The target was a DUF2188 domain-containing protein from Catellatospora.

Target sequence: MQRTVYRVMPAGQKWELREGERVVASHDRKEDLVNQARQTARDSKPSQLVIHDGEGRVEDESTYQDDPFPPAG

Starting minibinder sequence: SNEALEELVKRGVELLTEKEMENILEASKYLLPEEYKEDVEKMKKWVRNSKMSEEAKKYFLEALDLVAESGGKVKEFKKYLREAIRRR

A model of the two together, with the target as the first chain:
């Protein structure tokens, strides 16, 4: 299954929402960008949202798709 | 409390094999903060049906009940899971 991958990443004093390598939004406040990013990812299923912290580490990953939940391991 | 949630997750992860850690981390990506009521119940079902030990299931089911009771500490659950796995 192909997924659109969105990333929330720090960019200097701001935060960027990237779709692959393309910057599609930016915001001074991370929380505001994250709220926008979640809406964007939900509206673009199947998708994945990867949120980075201020040091560039992955802070959270969320997968948006229609059911079912991933298969038991 | 956040402290109780963190401890339950740590105890559960300590009982997992490496493959089980990979599996639960992947499943947790489907747990969304904005859909927490529905997603917590789906995650509990996933845990019950998994191959982890019954003791590990007990810890994760208790943790997920706490998430539901506390009004959706989904971000905290996912954070503590990731941190506990990284430490191993």
């Amino acid at each position: 299954m192909q997924r659109t991958v969105y990333r929330v990443m720090p960019a200097g004093q701001k935060w960027e929402l990237r779709e692959g390598e393309r910057v599609v939004a930016s915001h001074d406040r991370k929380e505001d960008l994250v709220n926008q990013a979640r809406q964007t990812a939900r509206d673009s299923k199947p998708s994945q949202l990867v949120i980075h912290d201020g040091e560039g580490r992955v802070e959270d990953e969320s997968t948006y798709q229609d059911d079912p939940f991933p298969p038991a391991g | 409390s956040n402290e109780a949630l963190e401890e339950l997750v740590k105890r559960g992860v300590e009982l997992l094999t490496e493959k089980e850690m990979e599996n639960i981390l992947e499943a947790s990506k489907y747990l969304l903060p904005e859909e927490y009521k529905e997603d917590v119940e789906k995650m509990k079902k996933w845990v019950r049906n998994s191959k982890m030990s019954e003791e590990a299931k007990k810890y994760f089911l208790e943790a997920l009940d706490l998430v539901a009771e506390s009004g959706g500490k989904v971000k905290e659950f996912k954070k503590y899971l990731r941190e506990a796995i990284r430490r191993r």

Every structure and outcome described here was computed, and none has been tested by experiment.

The first variant combined three swaps in the binder: p.Tyr30Phe, p.Leu32Tyr and p.Lys42Phe. Tyr30, in helix 2, had hydrogen-bonded to the target's Arg3 and rested against its Thr63, Gln65, Phe69 and Pro70. Loop residue Leu32 had touched target Ser62 and Tyr64, and Lys42, in helix 3, target Phe69. The variant ranked lower than the starting design, which remained the template, meaning the best design so far and the basis for further swaps. No reliable placement on the target emerged. Losing the hydroxyl at position 30 or crowding position 32 could have been responsible, but the effects could not be separated.

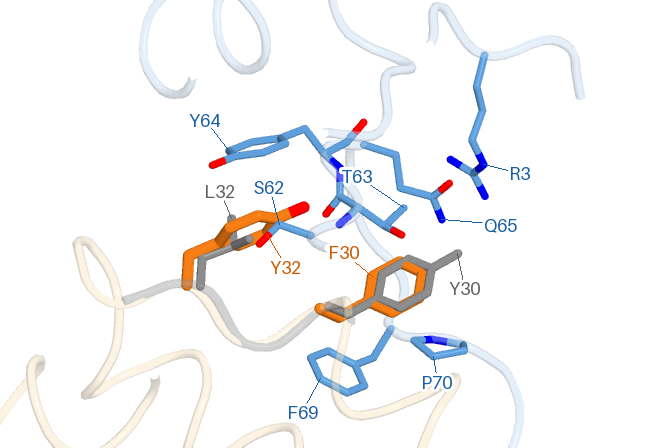
The swaps p.Tyr30Phe and p.Leu32Tyr are overlaid on the earlier pose, with old side chains gray, new ones orange and target residues, including Arg3, Tyr64 and Phe69, blue. These views use one predicted model apiece and draw its polar contacts as dashes; the text counts only contacts that most of the models share.

The swap p.Trp46Leu replaced a helix 3 tryptophan that had hydrogen-bonded to the backbone of target Pro71 and touched target Ala72. Predicted binding was essentially unchanged, and the template was kept. Leucine, whose side chain cannot donate a hydrogen bond, only grazed target Phe69. Binder Glu34 lost a salt bridge to target Arg38, but binder Lys75 escaped that arginine's like charge, and binder Arg82 gained a hydrogen bond to the backbone of target Val58. These changes may have offset one another.

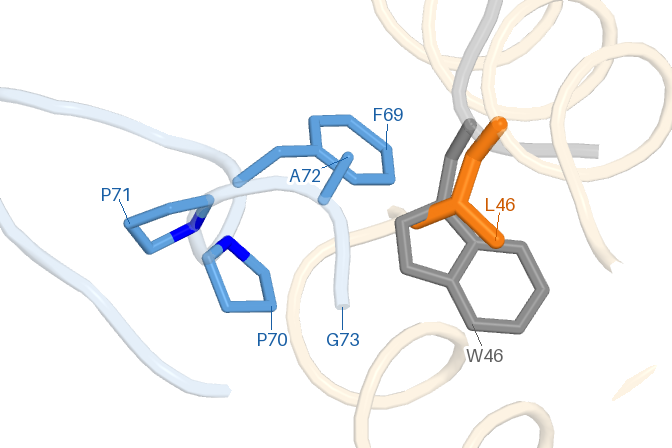
The swap p.Trp46Leu is shown beside the target segment from Phe69 to Gly73.

Next, p.Lys42Ser was paired with p.Tyr80Leu. Lys42 had leaned on target Phe69, whereas Tyr80, in helix 5, had made no consistent contact with the target. The calculation favored this variant, and it became the template. Ser42 still met the phenylalanine and Leu80 still had no regular partner, so the contacts did not explain the gain.

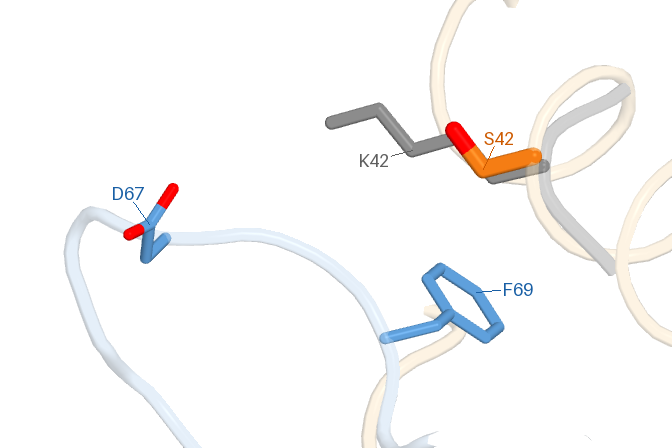
The swap p.Lys42Ser is shown with target Asp67 and Phe69.

In helix 3, p.Asp39Phe replaced an aspartate that had lain against target Phe69. The variant ranked far lower and was discarded. Its position on the target was uncertain. Although two phenyl rings can pack well together, this site may have lacked room for a second ring, or needed a small polar side chain.

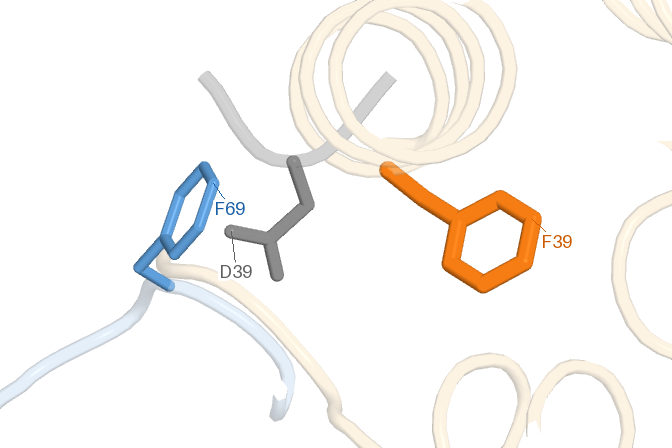
The swap p.Asp39Phe appears next to target Phe69.

Another variant carried p.Leu32Tyr, p.Glu35Ser and p.Arg82Lys. In the binder's loop, Leu32 had sat against target Ser62 and Tyr64, and Glu35 had brushed target Arg42. Arg82, in helix 5, had just reached target Val58 and Glu59. Predicted binding was much weaker, so the template stood. No dependable complex was modelled. A rigid tyrosine may have fitted poorly in the leucine's place, although either accompanying swap could have contributed.

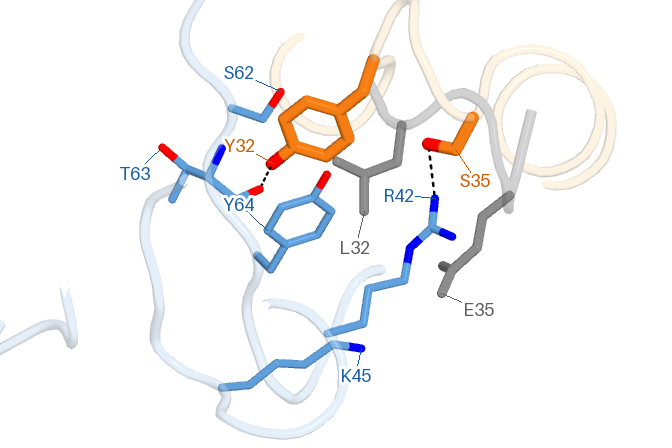
The swaps p.Leu32Tyr and p.Glu35Ser are drawn with target Arg42, Lys45, Ser62 and Tyr64.

The swaps p.Leu32Met and p.Glu34Gln altered the same leucine and a nearby loop glutamate, which had formed a salt bridge with target Arg42 and a hydrogen bond with target Tyr64. By the score, the pair was far inferior and was dropped. The binding geometry was unresolved. Glutamine can hydrogen-bond but has no charge to complement an arginine, a plausible cost here, and flexible methionine may also have packed less snugly than leucine.

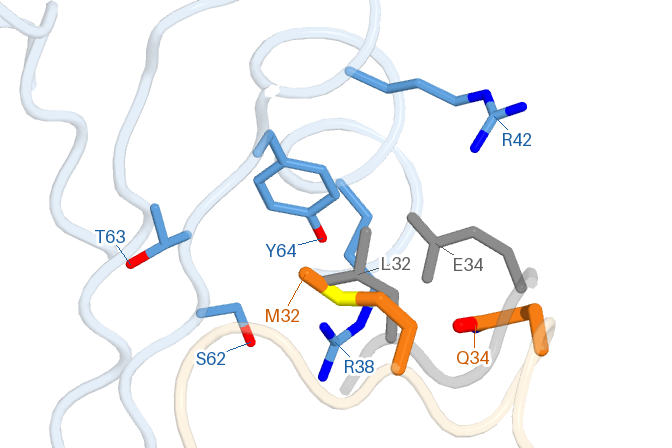
The swaps p.Leu32Met and p.Glu34Gln are shown near target Arg38, Arg42, Ser62 and Tyr64.

On its own, p.Arg82Asn shortened the helix 5 side chain that had skimmed target Val58 and Glu59. The calculation disfavored it, leaving the template in place. The variant could not be placed with confidence. Such light contacts hardly explained the result, though a long, positive side chain may have suited the acidic target strand running from Glu59 to Glu61.

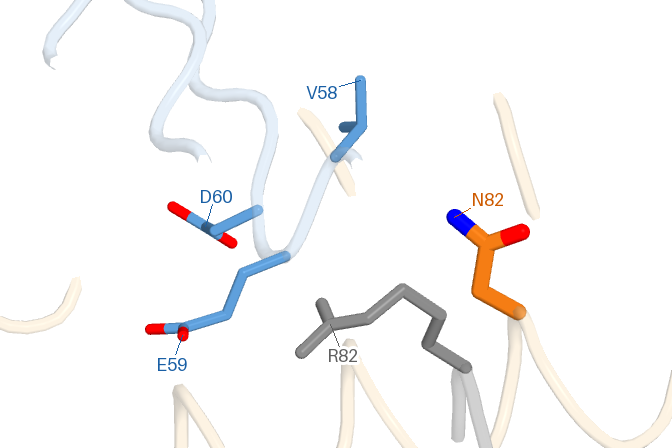
The swap p.Arg82Asn is shown with target Val58, Glu59 and Asp60.

The swaps p.Tyr30Arg, p.Leu32Tyr and p.Asp39Asn were then made together. On the target, Tyr30 had bonded to Arg3 amid its packing contacts, Leu32 had touched Ser62 and Tyr64, and Asp39 had met Phe69. This variant ranked lower and was not retained. Without a trustworthy pose, the cause could only be inferred: arginine at position 30 would give up an aromatic surface and could bring a positive charge near target Arg3.

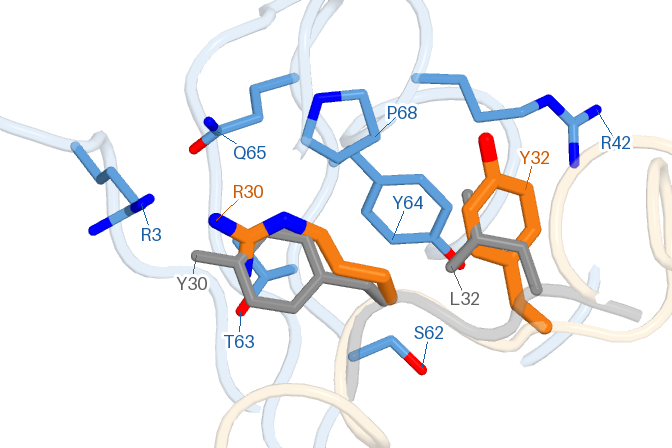
The swaps p.Tyr30Arg and p.Leu32Tyr appear with target residues including Arg3, Ser62, Tyr64 and Gln65.

A further variant joined p.Lys29Tyr, p.Tyr30Met and p.Trp46Phe. Lys29, in helix 2, had made a salt bridge with target Glu61 and a backbone-to-backbone hydrogen bond with target Thr63. Tyr30 had bonded to target Arg3, and Trp46 to the backbone of target Pro70 and Pro71. The combination was strongly disfavored by the calculation and set aside. No clear binding mode was found, perhaps because all three swaps removed side-chain groups that had made polar contacts.

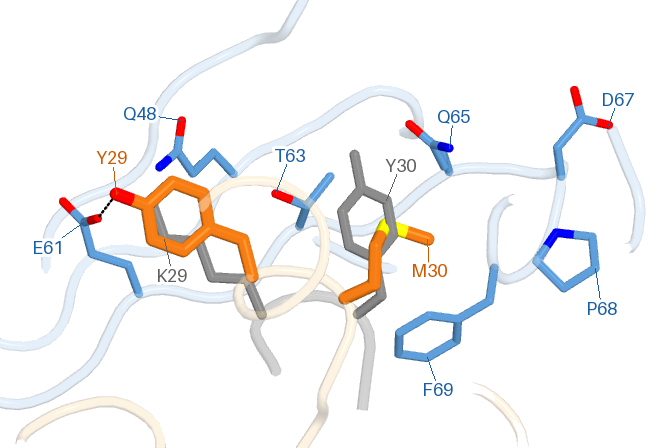
The swaps p.Tyr30Met and p.Lys29Tyr are drawn with target residues including Glu61, Thr63, Gln65 and Phe69.

With p.Lys29Ser and p.Tyr30Gln, smaller polar residues replaced the binder's partners for target Glu61 and Arg3. Predicted binding was weaker, and the template was unchanged. The modelled arrangement was again unreliable. Serine could in principle keep the backbone hydrogen bond, so the likelier losses were the lysine's charge, the tyrosine's broad ring, or both.

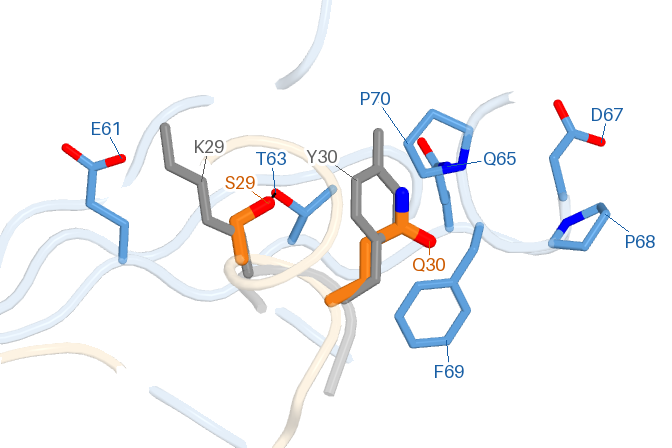
The swaps p.Tyr30Gln and p.Lys29Ser are shown near target Glu61, Thr63, Phe69 and Pro70.

In helix 5, p.Lys75Met replaced a lysine that had stood close to target Arg38. The variant ranked higher and became the template. Met75 settled against target Asp60, and binder Trp46 gained contact with target Phe69. Because this swap was made alone, the gain belonged to it, and relief of repulsion between two positive side chains was the likely reason.

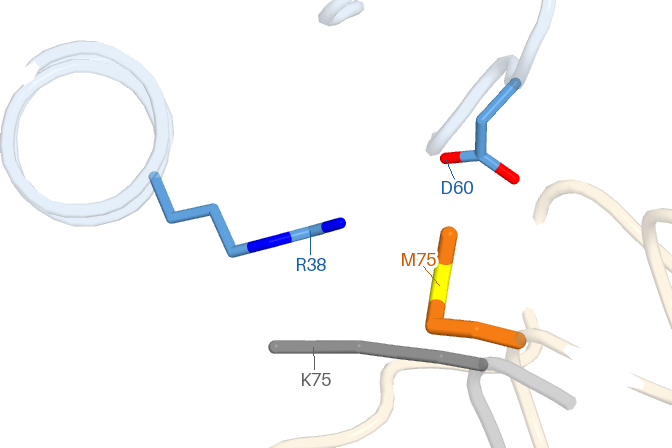
The swap p.Lys75Met is shown with target Arg38 and Asp60.

The swaps p.Ser42Gly and p.Met43Leu changed adjacent helix 3 residues that had both touched target Phe69. The score was about level, and neither was carried forward. Leu43 maintained the contact, Gly42 scarcely reached the ring, and binder Trp46 no longer rested on it. This patch appeared to tolerate some variation in side-chain size.

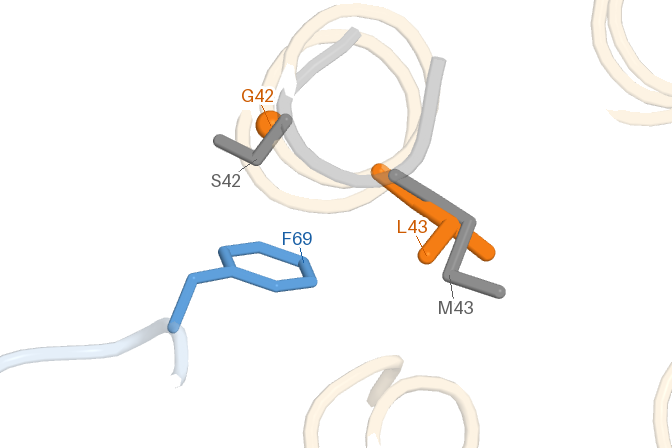
The swaps p.Met43Leu and p.Ser42Gly appear beside target Phe69.

The loop swap p.Leu31Val acted on a residue that had only glancing contact with target Ser62 and Phe69. Predicted binding was stronger, and the template took up the valine. Val31 packed against target Phe69. Elsewhere in the binder, Glu34 gained a salt bridge to target Arg38, Met75 a contact with target Glu59, and Arg82 a hydrogen bond to the backbone of target Val58, while Pro33 lost contact with target Arg38. The shorter side chain may have let the whole loop seat differently.

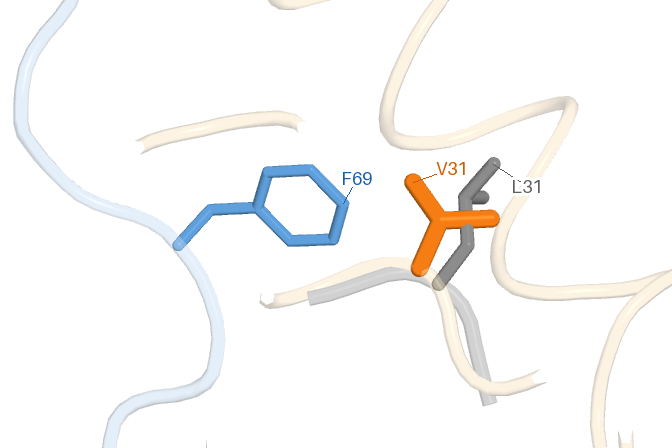
The swap p.Leu31Val is drawn with target Phe69.

In helix 2, p.Ala27Asn replaced an alanine that had rested on target Pro70. The variant proved far inferior by the score and was rejected. It had no well-defined position on the target. A methyl group suits the nonpolar face of a proline ring, and a larger, polar amide probably did not fit the same space.

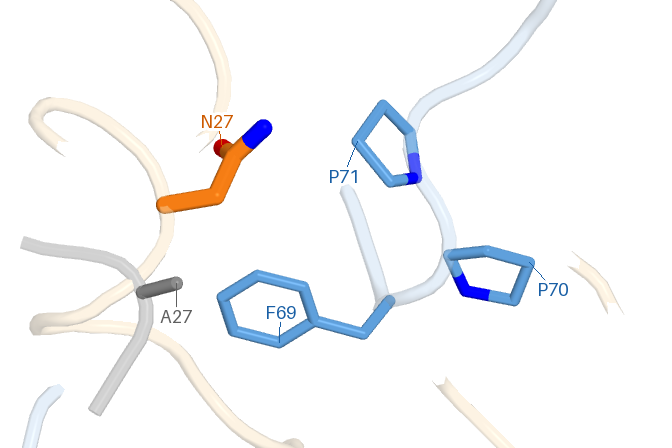
The swap p.Ala27Asn is shown with target Phe69, Pro70 and Pro71.

Two binder lysines changed in p.Lys29Ile and p.Lys51Leu. Lys29 had paired with target Glu61 and, through its backbone, target Thr63, while loop residue Lys51 had touched target Gly73. This variant ranked far below the template, which was kept. No convincing pose was obtained. Loss of the salt bridge would fit all three variants that replaced Lys29, although none changed that residue alone.

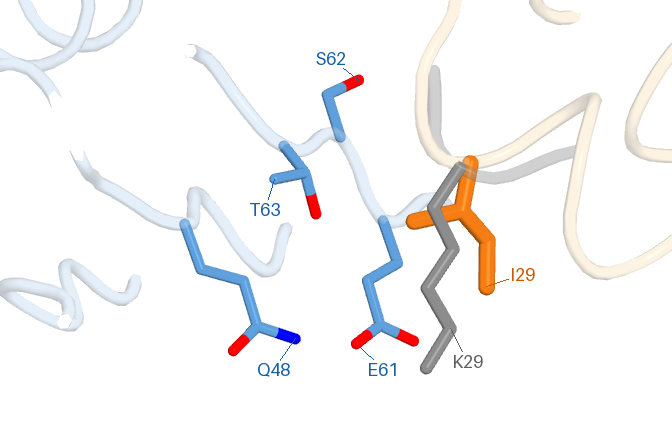
The swap p.Lys29Ile appears with target Gln48, Glu61, Ser62 and Thr63.

The next variant comprised p.Leu16Phe, p.Ser42Lys and p.Met43Phe. Leu16 lay in a loop with no lasting target contact, whereas Ser42 and Met43 had both met target Phe69. It was superior by the score, and all three swaps entered the template. Lys42 and Phe43 still touched that ring, and Phe16 found no steady partner. Binder Tyr30 lost a contact with target Pro68, as did binder Met75 with target Glu59. The contacts offered no clear explanation, and no single swap could be credited.

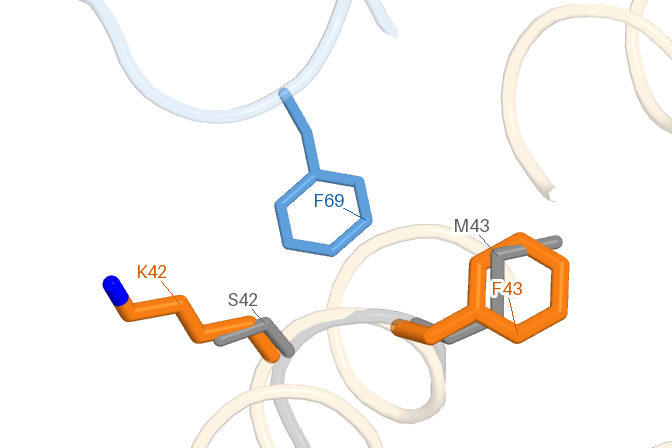
The swaps p.Ser42Lys and p.Met43Phe are shown beside target Phe69.

In helix 3, p.Lys42Leu was combined with p.Trp46Val. Lys42 had lain on target Phe69, while Trp46 had touched target Ala72 and hydrogen-bonded to the backbone of target Pro70 and Pro71. Predicted binding was far weaker, and the swaps were not kept. Leu42 preserved its contact, but Val46 made no stable one, and binder Lys51 parted from target Gly73. A looser hold on the target's tail was a possible cause. Since leucine had earlier been tolerated at position 46, lost hydrogen bonding alone seemed insufficient; valine's shorter reach, its low helix propensity or the swap at position 42 may have mattered.

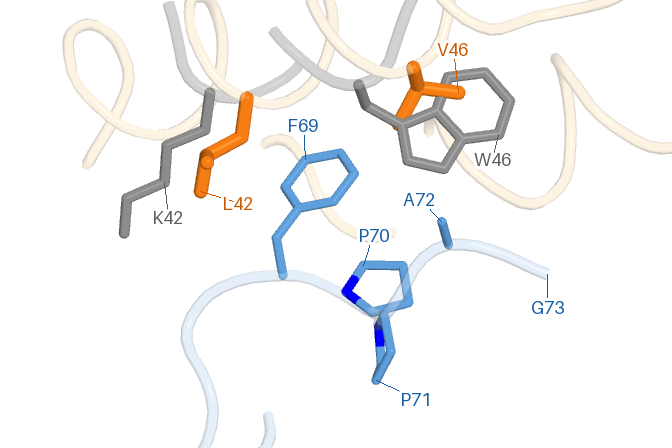
The swaps p.Trp46Val and p.Lys42Leu are drawn along the target segment from Phe69 to Gly73.

The swaps p.Phe43Met and p.Met75Ala changed residues that had touched target Phe69 and Asp60, respectively. The calculation favored the variant, making it the template. Met43 now lay against target Pro70, and Ala75 still reached target Asp60. Binder Arg82 gained a salt bridge with target Glu61. Binder Trp46 traded its contacts with target Pro71 and Ala72 for packing against Pro70, and binder Val31 lost its packing with target Phe69. A small neutral residue apparently sufficed at position 75, and the new salt bridge may have helped, but neither swap was isolated.

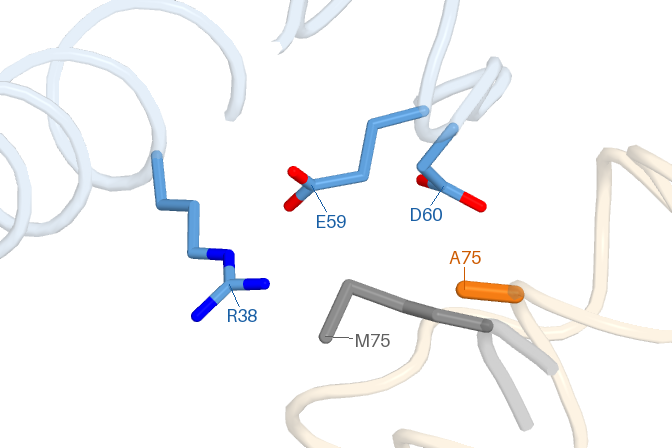
The swap p.Met75Ala is shown with target Arg38, Glu59 and Asp60.

That variant was the best overall, ranking far higher than the starting design and having a confidently predicted interface. Positions 42 and 43 had returned to their original residues, leaving p.Leu16Phe, p.Leu31Val, p.Lys75Ala and p.Tyr80Leu as the net changes.

Final minibinder sequence: SNEALEELVKRGVELFTEKEMENILEASKYVLPEEYKEDVEKMKKWVRNSKMSEEAKKYFLEALDLVAESGGKVAEFKKLLREAIRRR

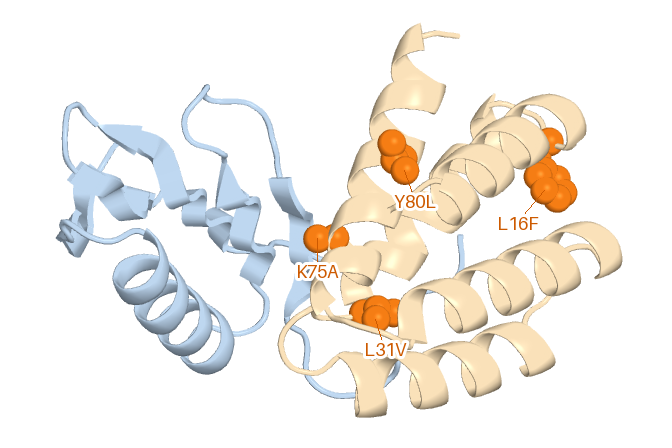
The whole final complex is shown with the target pale blue, the binder pale orange and side chains that differ from the start as orange spheres.

Taken together, the predictions favored a binder that complemented the charges on the target's Glu59 to Tyr64 strand and neighboring helix. In the best design, binder Lys29 and Arg82 paired with target Glu61, and the Lys29 backbone bonded to target Thr63. Binder Lys78, never varied, paired with target Asp60 and hydrogen-bonded to the strand. Target Arg38 and Arg42 were met by an acidic residue at binder position 34, and a neutral residue was preferred to lysine at position 75.

For packing, the predictions favored tyrosine at binder position 30, reaching target Arg3, Phe69 and Pro70, and leucine at 32, against target Ser62 and Tyr64. The evidence for positions 29, 30, 32 and 34 came only from combined swaps. Single swaps supported compact nonpolar residues, alanine at 27 and valine at 31. Positions 42 and 43 accepted several side chains, while tryptophan or leucine served at 46. The changes to avoid, by these calculations, were a larger polar residue at 27, an aromatic ring at 39, a short neutral residue at 82, valine at 46 together with leucine at 42, and combinations that disturbed binder Lys29, Tyr30, Leu32 or Glu34.